Designing a minibinder for ribosomal protein uL23

A phenylalanine sits beside an isoleucine on a helix of uL23, a protein of the bacterial large ribosomal subunit. Together with nearby strands and loops, it forms the target site for a 75-residue minibinder, which approaches mainly through its third helix.

The target sequence is: MSNYKVIKTVVLTEKSSAAMEDQNKYTFKVASSANKIEIANAVQKIFNVKVQSVNTMNYTGKKKRQRTAMAGKKANWKKAIVTLKSGEIINLY

The starting binder is: SIERRLRRIARDLRRALRRRDARATYRIHREFERAERYMERNGIEPSNPVLRIIFFFLYLFQRFLLRMRRAARNQ

Predicted starting complex, target first:
């Protein structure tokens, strides 16, 4: 699976922003079929960083904005919290 | 090229955010969505540098939305 098919977007909420700054944890929406190894590899390749661990959670995209047919099928997303090795950062700025 | 188009869109977003121009920010997000659809229709797979531009844009726009949500809450 190519890198752009594994990592869909960066998730930025008040909680995930704090986790990025305080705990070096980055939250992504990823393909539901992606496993932790694929996610770690994609993050390392895209951002040129070393990953310490990946935790995943299933995400259902229940939203009022269900106007595209492909959104319905792509709404089954996996959320990944990626912890980087000490001293690594992702500059998303 | 699509890379040049995305770099321009990202620069426009940064400028709109600095000026606190919400209308321009939403318009630029629609330009970004059109560029994404163009890539999908034409089977263009972004290189890693292009992916970083895409994620940079998405991060900035999500940060803008978070600010807008906070502002509405403080009203």
């Amino acid at each position: 699976m190519s890198n752009y098919k594994v990592i869909k977007t960066v998730v930025l909420t008040e909680k995930s922003s704090a986790a990025m700054e305080d705990q070096n944890k980055y939250t992504f929406k990823v393909a539901s079929s992606a496993n932790k190894i694929e996610i770690a590899n994609a993050v390392q390749k895209i951002f040129n960083v070393k990953v310490q661990s990946v935790n995943t959670m299933n995400y259902t995209g229940k939203k009022k904005r269900q106007r595209t047919a492909m959104a319905g099928k792509k709404a089954n997303w996996k959320k990944a919290i990626v912890t980087l090795k000490s001293g690594e950062i992702i500059n998303l700025y | 090229s699509i890379e040049r188009r995305l770099r321009r869109i990202a620069r426009d977003l940064r400028r709109a955010l600095r000026r606190r121009d919400a209308r321009a920010t939403y318009r630029i997000h629609r330009e970004f969505e059109r560029a994404e659809r163009y890539m999908e229709r034409n089977g263009i797979e972004p290189s890693n540098p292009v992916l970083r531009i895409i994620f940079f844009f998405l991060y900035l726009f999500q940060r803008f939305l978070l600010r807008m949500r906070r502002a509405a809450r403080n009203q």

Every structure and binding outcome here is computed, and none is measured. Each trial mutates the best binder so far, called the reference.

Trial 1 pairs R52F with L66V. Binder Arg52 touches target Ile46 and hydrogen-bonds to its backbone, while binder Leu66 rests against target Glu14. This variant's predicted binding is weaker than the starting design's. No reliable pose emerges, so contacts cannot explain why.

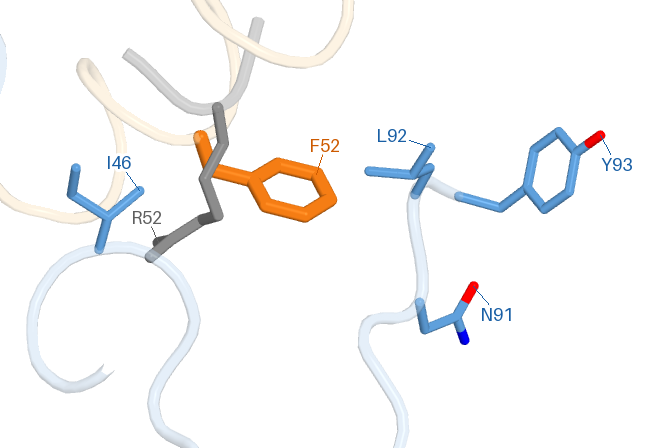
R52F near target Ile46 and Leu92, with the old side chain gray, the new one orange and target residues blue. In every panel, a dashed line is a polar contact in that particular model; the text follows the consensus of the predictions, so the two can differ.

Trial 2 makes F55L, where binder Phe55 meets target Ile7, Thr9, Ile46 and Phe47. Once it is introduced, the predicted interaction strengthens, and this becomes the reference. Leucine keeps those partners, while binder Arg52 gains target Phe47 and binder Tyr59 gains target Val10. The smaller side chain may let the helix settle closer.

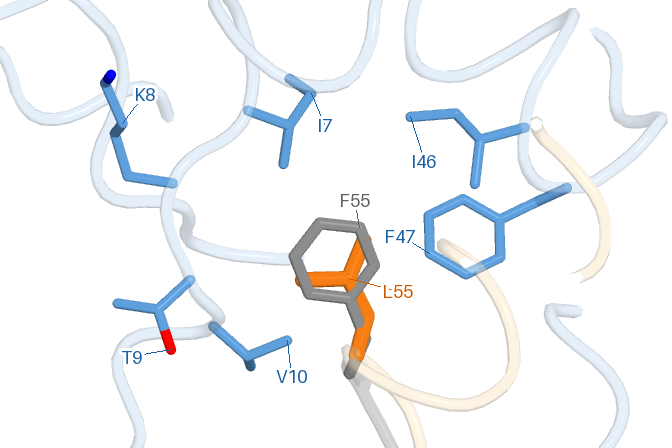
F55L among target Ile7, Thr9, Ile46 and Phe47.

Trial 3 combines F56V and Q62F. Binder Phe56 touches target Leu92 and Tyr93, and binder Gln62 hydrogen-bonds to the backbone of target Val10 and Leu12. The result is a far weaker predicted hit, with no dependable pose. Phenylalanine cannot form glutamine's bonds, though either mutation could be responsible.

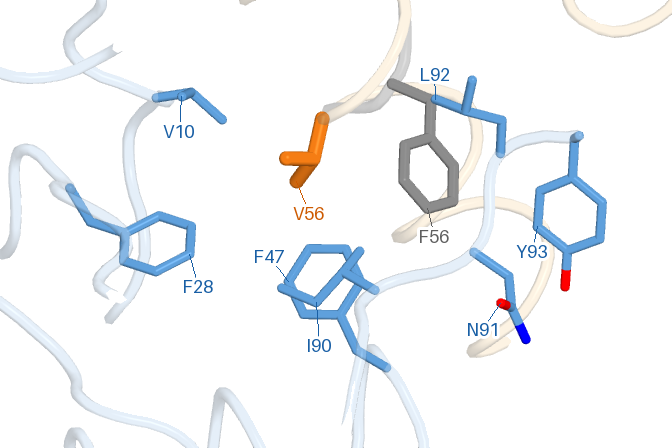
F56V laid onto the earlier pose, near target Phe47, Leu92 and Tyr93.

Trial 4 tries L55V at the leucine touching target Ile7, Thr9, Ile46 and Phe47. Its computed binding is weaker than the reference's. The pose shifts, placing valine against target Tyr26, Phe47 and Ile90, and binder Asn48 loses its hydrogen bond to target Asn3. Valine may be too short to hold the original arrangement.

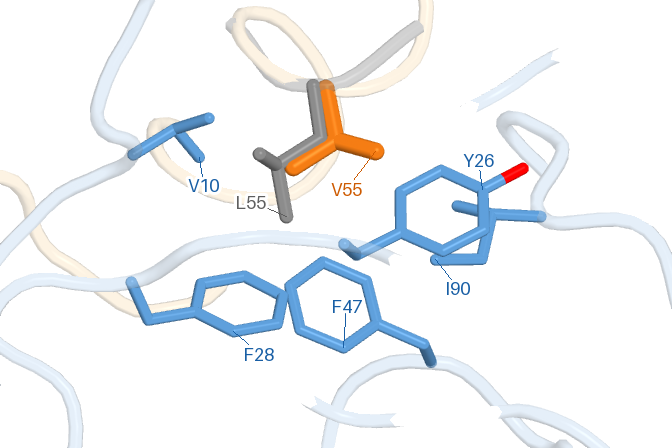
L55V near target Tyr26, Phe47 and Ile90, with the old binder laid onto the new pose.

Trial 5 brings Y59M and R63L. Binder Tyr59 contacts target Val10, Leu12, Met20 and Leu92, and binder Arg63 also touches Leu12. With both introduced, the predicted interaction strengthens greatly, and both are kept. Methionine meets target Val10, Phe28, Phe47 and Leu92, while the new leucine stays on Leu12. A flexible nonpolar chain and one less charge probably suit this greasy surface, but the effects cannot be separated.

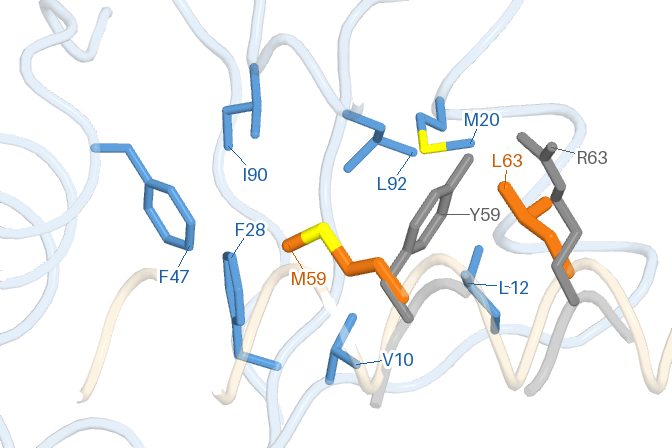
Y59M and R63L near target Val10, Leu12, Phe28 and Leu92.

Trial 6 makes R52K and F56Q. Binder Arg52 touches target Ile46 and Phe47, bonding to the former's backbone, and binder Phe56 now lies against target Phe47, Ile90, Asn91 and Leu92. This binder is a far stronger predicted hit and becomes the reference. Lysine keeps the packing without the bond. Glutamine touches target Leu92 and hydrogen-bonds to the Asn91 backbone, while binder Arg14, on the first helix, gains a bond to the Leu92 backbone. Polar partners seem to suit this target loop's exposed backbone.

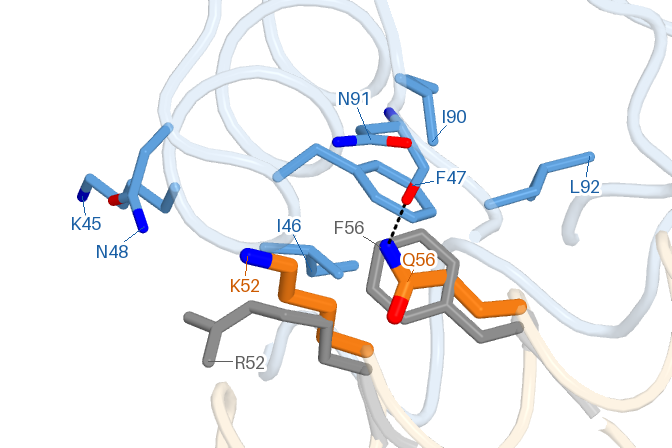
R52K and F56Q near target Ile46, Phe47, Asn91 and Leu92.

Trial 7 tests L66R, replacing a leucine against target Thr13 and Glu14. Its modelled binding is weaker than the reference's. Arginine forms salt bridges with target Glu21 and Asp22, but binder Gln62 loses its backbone hydrogen bonds, which may be worth more.

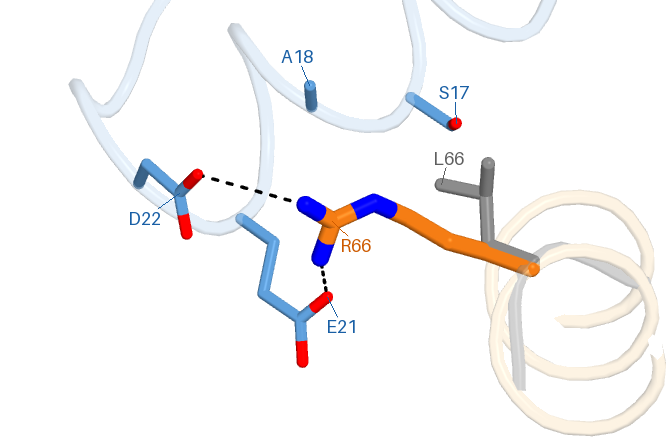
L66R near target Glu21 and Asp22, with the old binder laid onto the new pose.

Trial 8 makes K52W, where lysine lies across target Ile46 and Phe47. Once tryptophan is in, the predicted interaction weakens sharply. It touches the same residues, so the contacts leave the drop unexplained, though bulk or lost charge could matter.

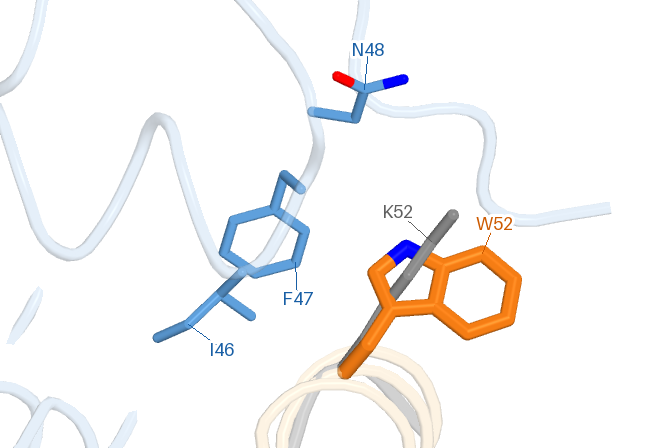
K52W beside target Ile46 and Phe47.

Trial 9 pairs L51V with L63R. Binder Leu51 contacts target Asn3, Tyr4 and Ile46, and binder Leu63 contacts target Leu12 and Met20. The pair gives a far weaker predicted hit. Valine loses Asn3, arginine only grazes its neighbours, and binder Met59 loses target Leu12. Looser packing at both positions is a plausible cause.

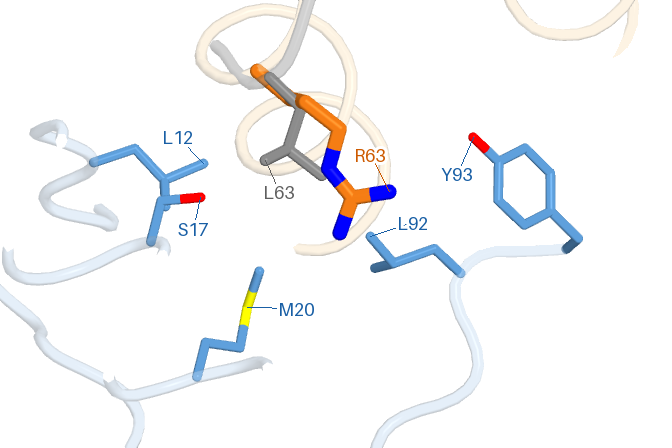
L63R near target Leu12, Met20, Leu92 and Tyr93.

Trial 10 combines L63F and L66V, changing the leucine on target Leu12 and Met20 and the one on target Thr13 and Glu14. Predicted binding is far below the reference's. Phenylalanine leaves Leu12 for target Ser17, Met20, Glu21 and Leu92, and valine keeps only Glu14. Binder Gln62 loses its backbone bonds, suggesting that this stretch of helix sits less snugly.

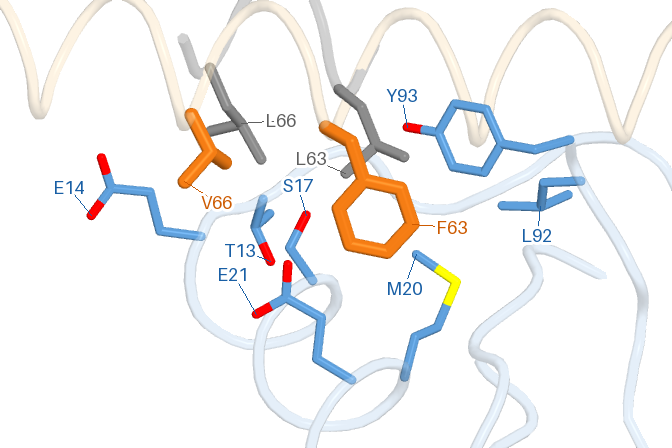
L63F and L66V near target Glu14, Ser17, Met20 and Glu21.

Trial 11 brings R14F and L63H. Binder Arg14 bonds to the backbone of target Leu92, and binder Leu63 covers target Leu12 and Met20. With these introduced, the computed interaction weakens greatly. Phenylalanine touches target Tyr93, while histidine keeps Leu12 and hydrogen-bonds to target Glu21. These gains apparently cannot repay the lost backbone bond and nonpolar packing.

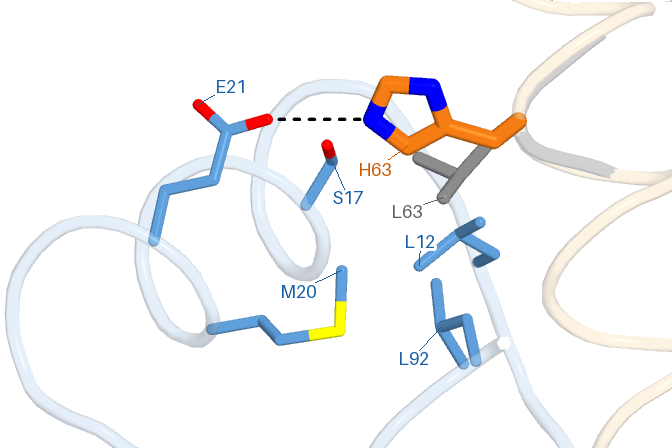
L63H near target Leu12, Met20 and Glu21.

Trial 12 makes P49K and L55I. Binder Pro49 has no steady target contact, whereas binder Leu55 touches target Ile7, Thr9, Val10, Ile46 and Phe47. This binder is a much weaker predicted hit. Lysine finds no lasting partner, and isoleucine loses Thr9 and Val10. Branching near the backbone may fit poorly, although removing proline could also alter the helix's start.

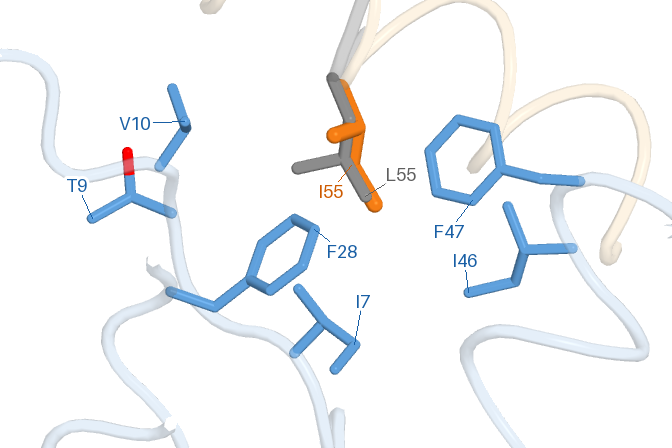
L55I among target Ile7, Thr9, Val10 and Phe47.

Trial 13 pairs Q56R with M59H. Binder Gln56 bonds to the backbone of target Asn91, and binder Met59 nestles among target Val10, Leu12, Phe28, Ile90 and Leu92. The variant's expected binding is far weaker than the reference's. Arginine preserves the bond, but histidine retains only Leu12 and Leu92. A polar ring may suit this pocket poorly, though neither mutation is tested alone.

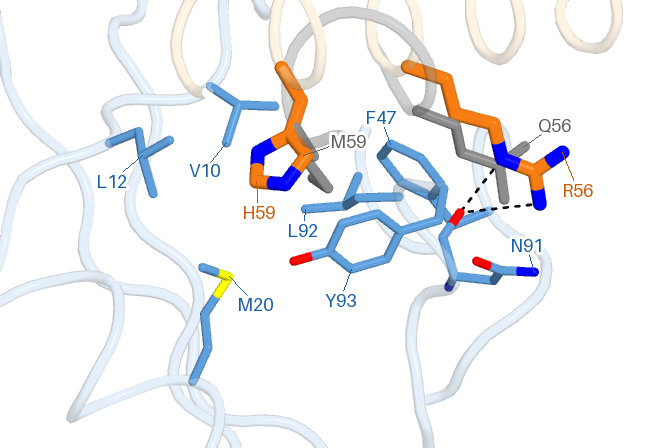
Q56R and M59H near target Leu12, Asn91 and Leu92.

Trial 14 combines L51Y and L55V. Binder Leu51 touches target Asn3, Tyr4 and Ile46, and binder Leu55 fills the patch between target Ile7 and Phe47. Once both change, the predicted interaction weakens steeply. Tyrosine hydrogen-bonds to the backbone of target Tyr4 and Ile7, but valine touches only Phe47. Lost packing, along with hydrogen bonds lost elsewhere, probably outweighs the gain.

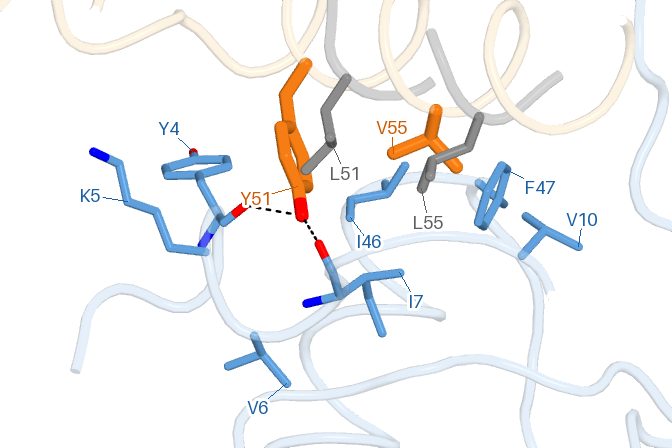
L51Y and L55V near target Tyr4, Ile7, Ile46 and Phe47.

Trial 15 tries M59F, in the pocket of target Val10, Leu12, Phe28, Ile90 and Leu92. The result is a weaker predicted hit. The ring trades Phe28 and Ile90 for target Met20 and Tyr93, and binder Arg14 loses its backbone bond. Shape seems to matter here as well as hydrophobicity.

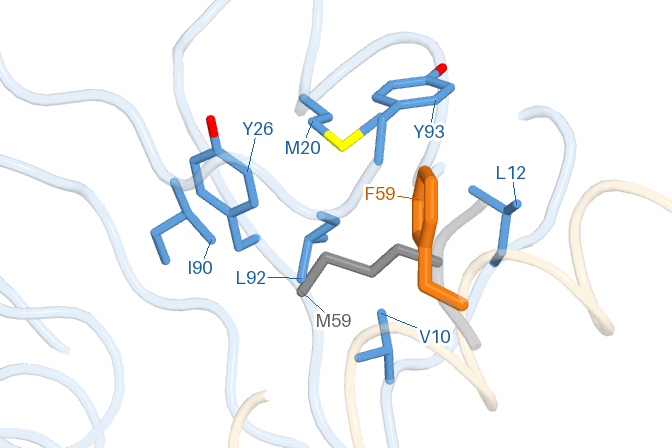
M59F among target Val10, Leu12, Met20, Leu92 and Tyr93.

Trial 16 makes Q62F alone, at the glutamine bonded to the backbone of target Val10 and Leu12. Its modelled binding is far weaker than the reference's. Phenylalanine still touches both residues, but the binder adopts a different pose, suggesting that the hydrogen bonds hold the helix in register.

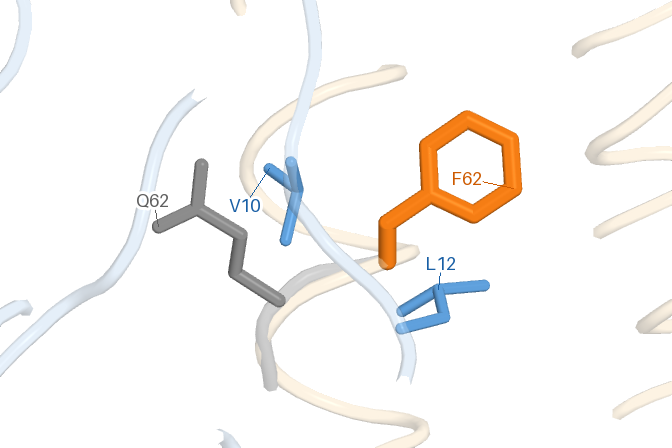
Q62F beside target Val10 and Leu12, with the old binder laid onto the new pose.

Trial 17 tests K52R at the lysine on target Ile46 and Phe47. With arginine restored, the predicted interaction stays about the same, and the reference keeps lysine. Arginine regains the bond to Ile46's backbone without evident benefit. This points to F56Q as the source of the gain in trial 6.

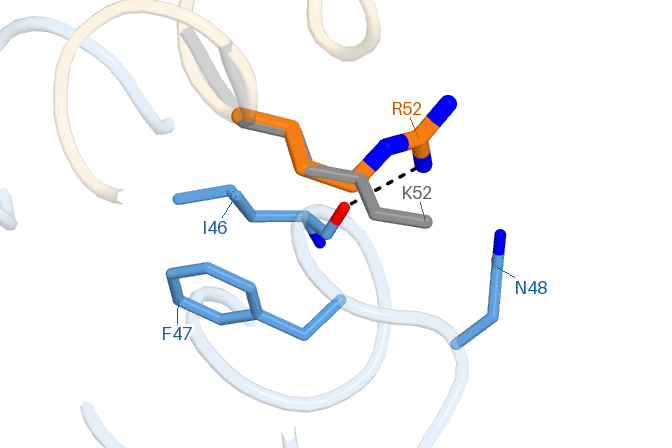
K52R beside target Ile46 and Phe47.

Trial 18 applies L55V to the current reference, whose leucine touches target Ile7, Thr9, Val10, Ile46 and Phe47. This binder is a far weaker predicted hit. Valine keeps only Phe47, binder Met59 loses target Phe28, and binder Gln62 loses its bond to target Val10. Leucine's reach appears to support contacts further along the helix.

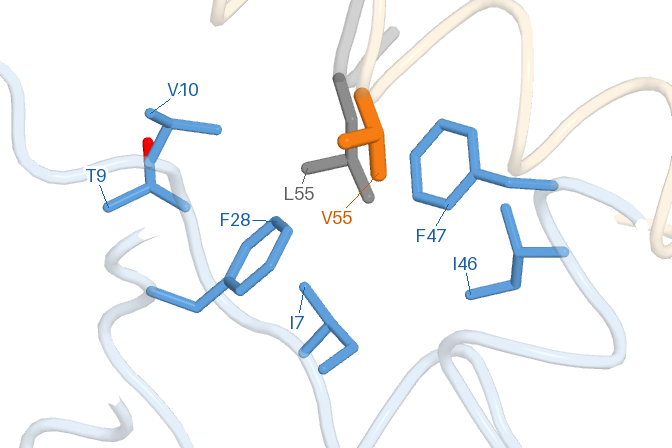
L55V among target Ile7, Val10, Phe28 and Phe47.

The best design is the one from trial 6, carrying R52K, F55L, F56Q, Y59M and R63L. It is predicted to bind far better than the starting binder, with a confidently modelled interface.

Its sequence is: SIERRLRRIARDLRRALRRRDARATYRIHREFERAERYMERNGIEPSNPVLKIILQFLMLFQLFLLRMRRAARNQ

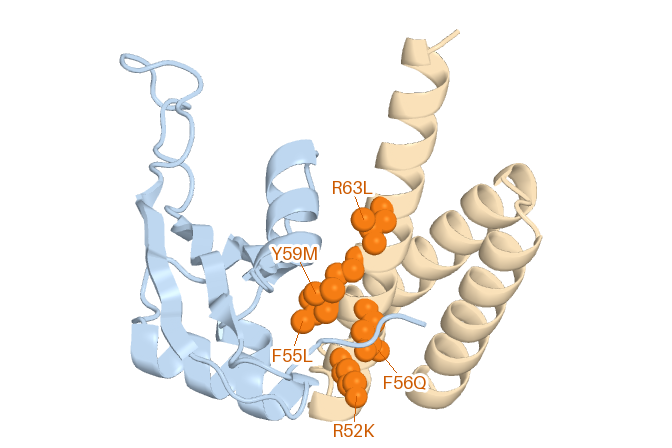
The final complex, with the target pale blue, the binder pale orange and side chains changed from the start as orange spheres.

The predictions favor a nonpolar, nonaromatic core on the binder's third helix. Leu55 fits between target Ile7, Val10 and Phe47, Met59 reaches toward target Phe28 and Ile90, and Leu63 covers target Leu12 and Met20, although position 63 only ever changes alongside another. Around that core, they favor hydrogen bonds to the target's backbone: binder Gln62 to Val10 and Leu12, binder Gln56 to Asn91, and binder Arg14 to Leu92. Binder position 52 accepts lysine or arginine. At the edges, the best design retains Leu51 and Leu66, plus salt bridges from its Arg70 and Arg73 to target Glu14.

The predictions disfavor valine at binder position 55 and the aromatic side chains tried at 52, 55, 59 and 62. They also argue against gaining a salt bridge or hydrogen bond at the rim when it costs core packing or the backbone bonds of binder Gln62.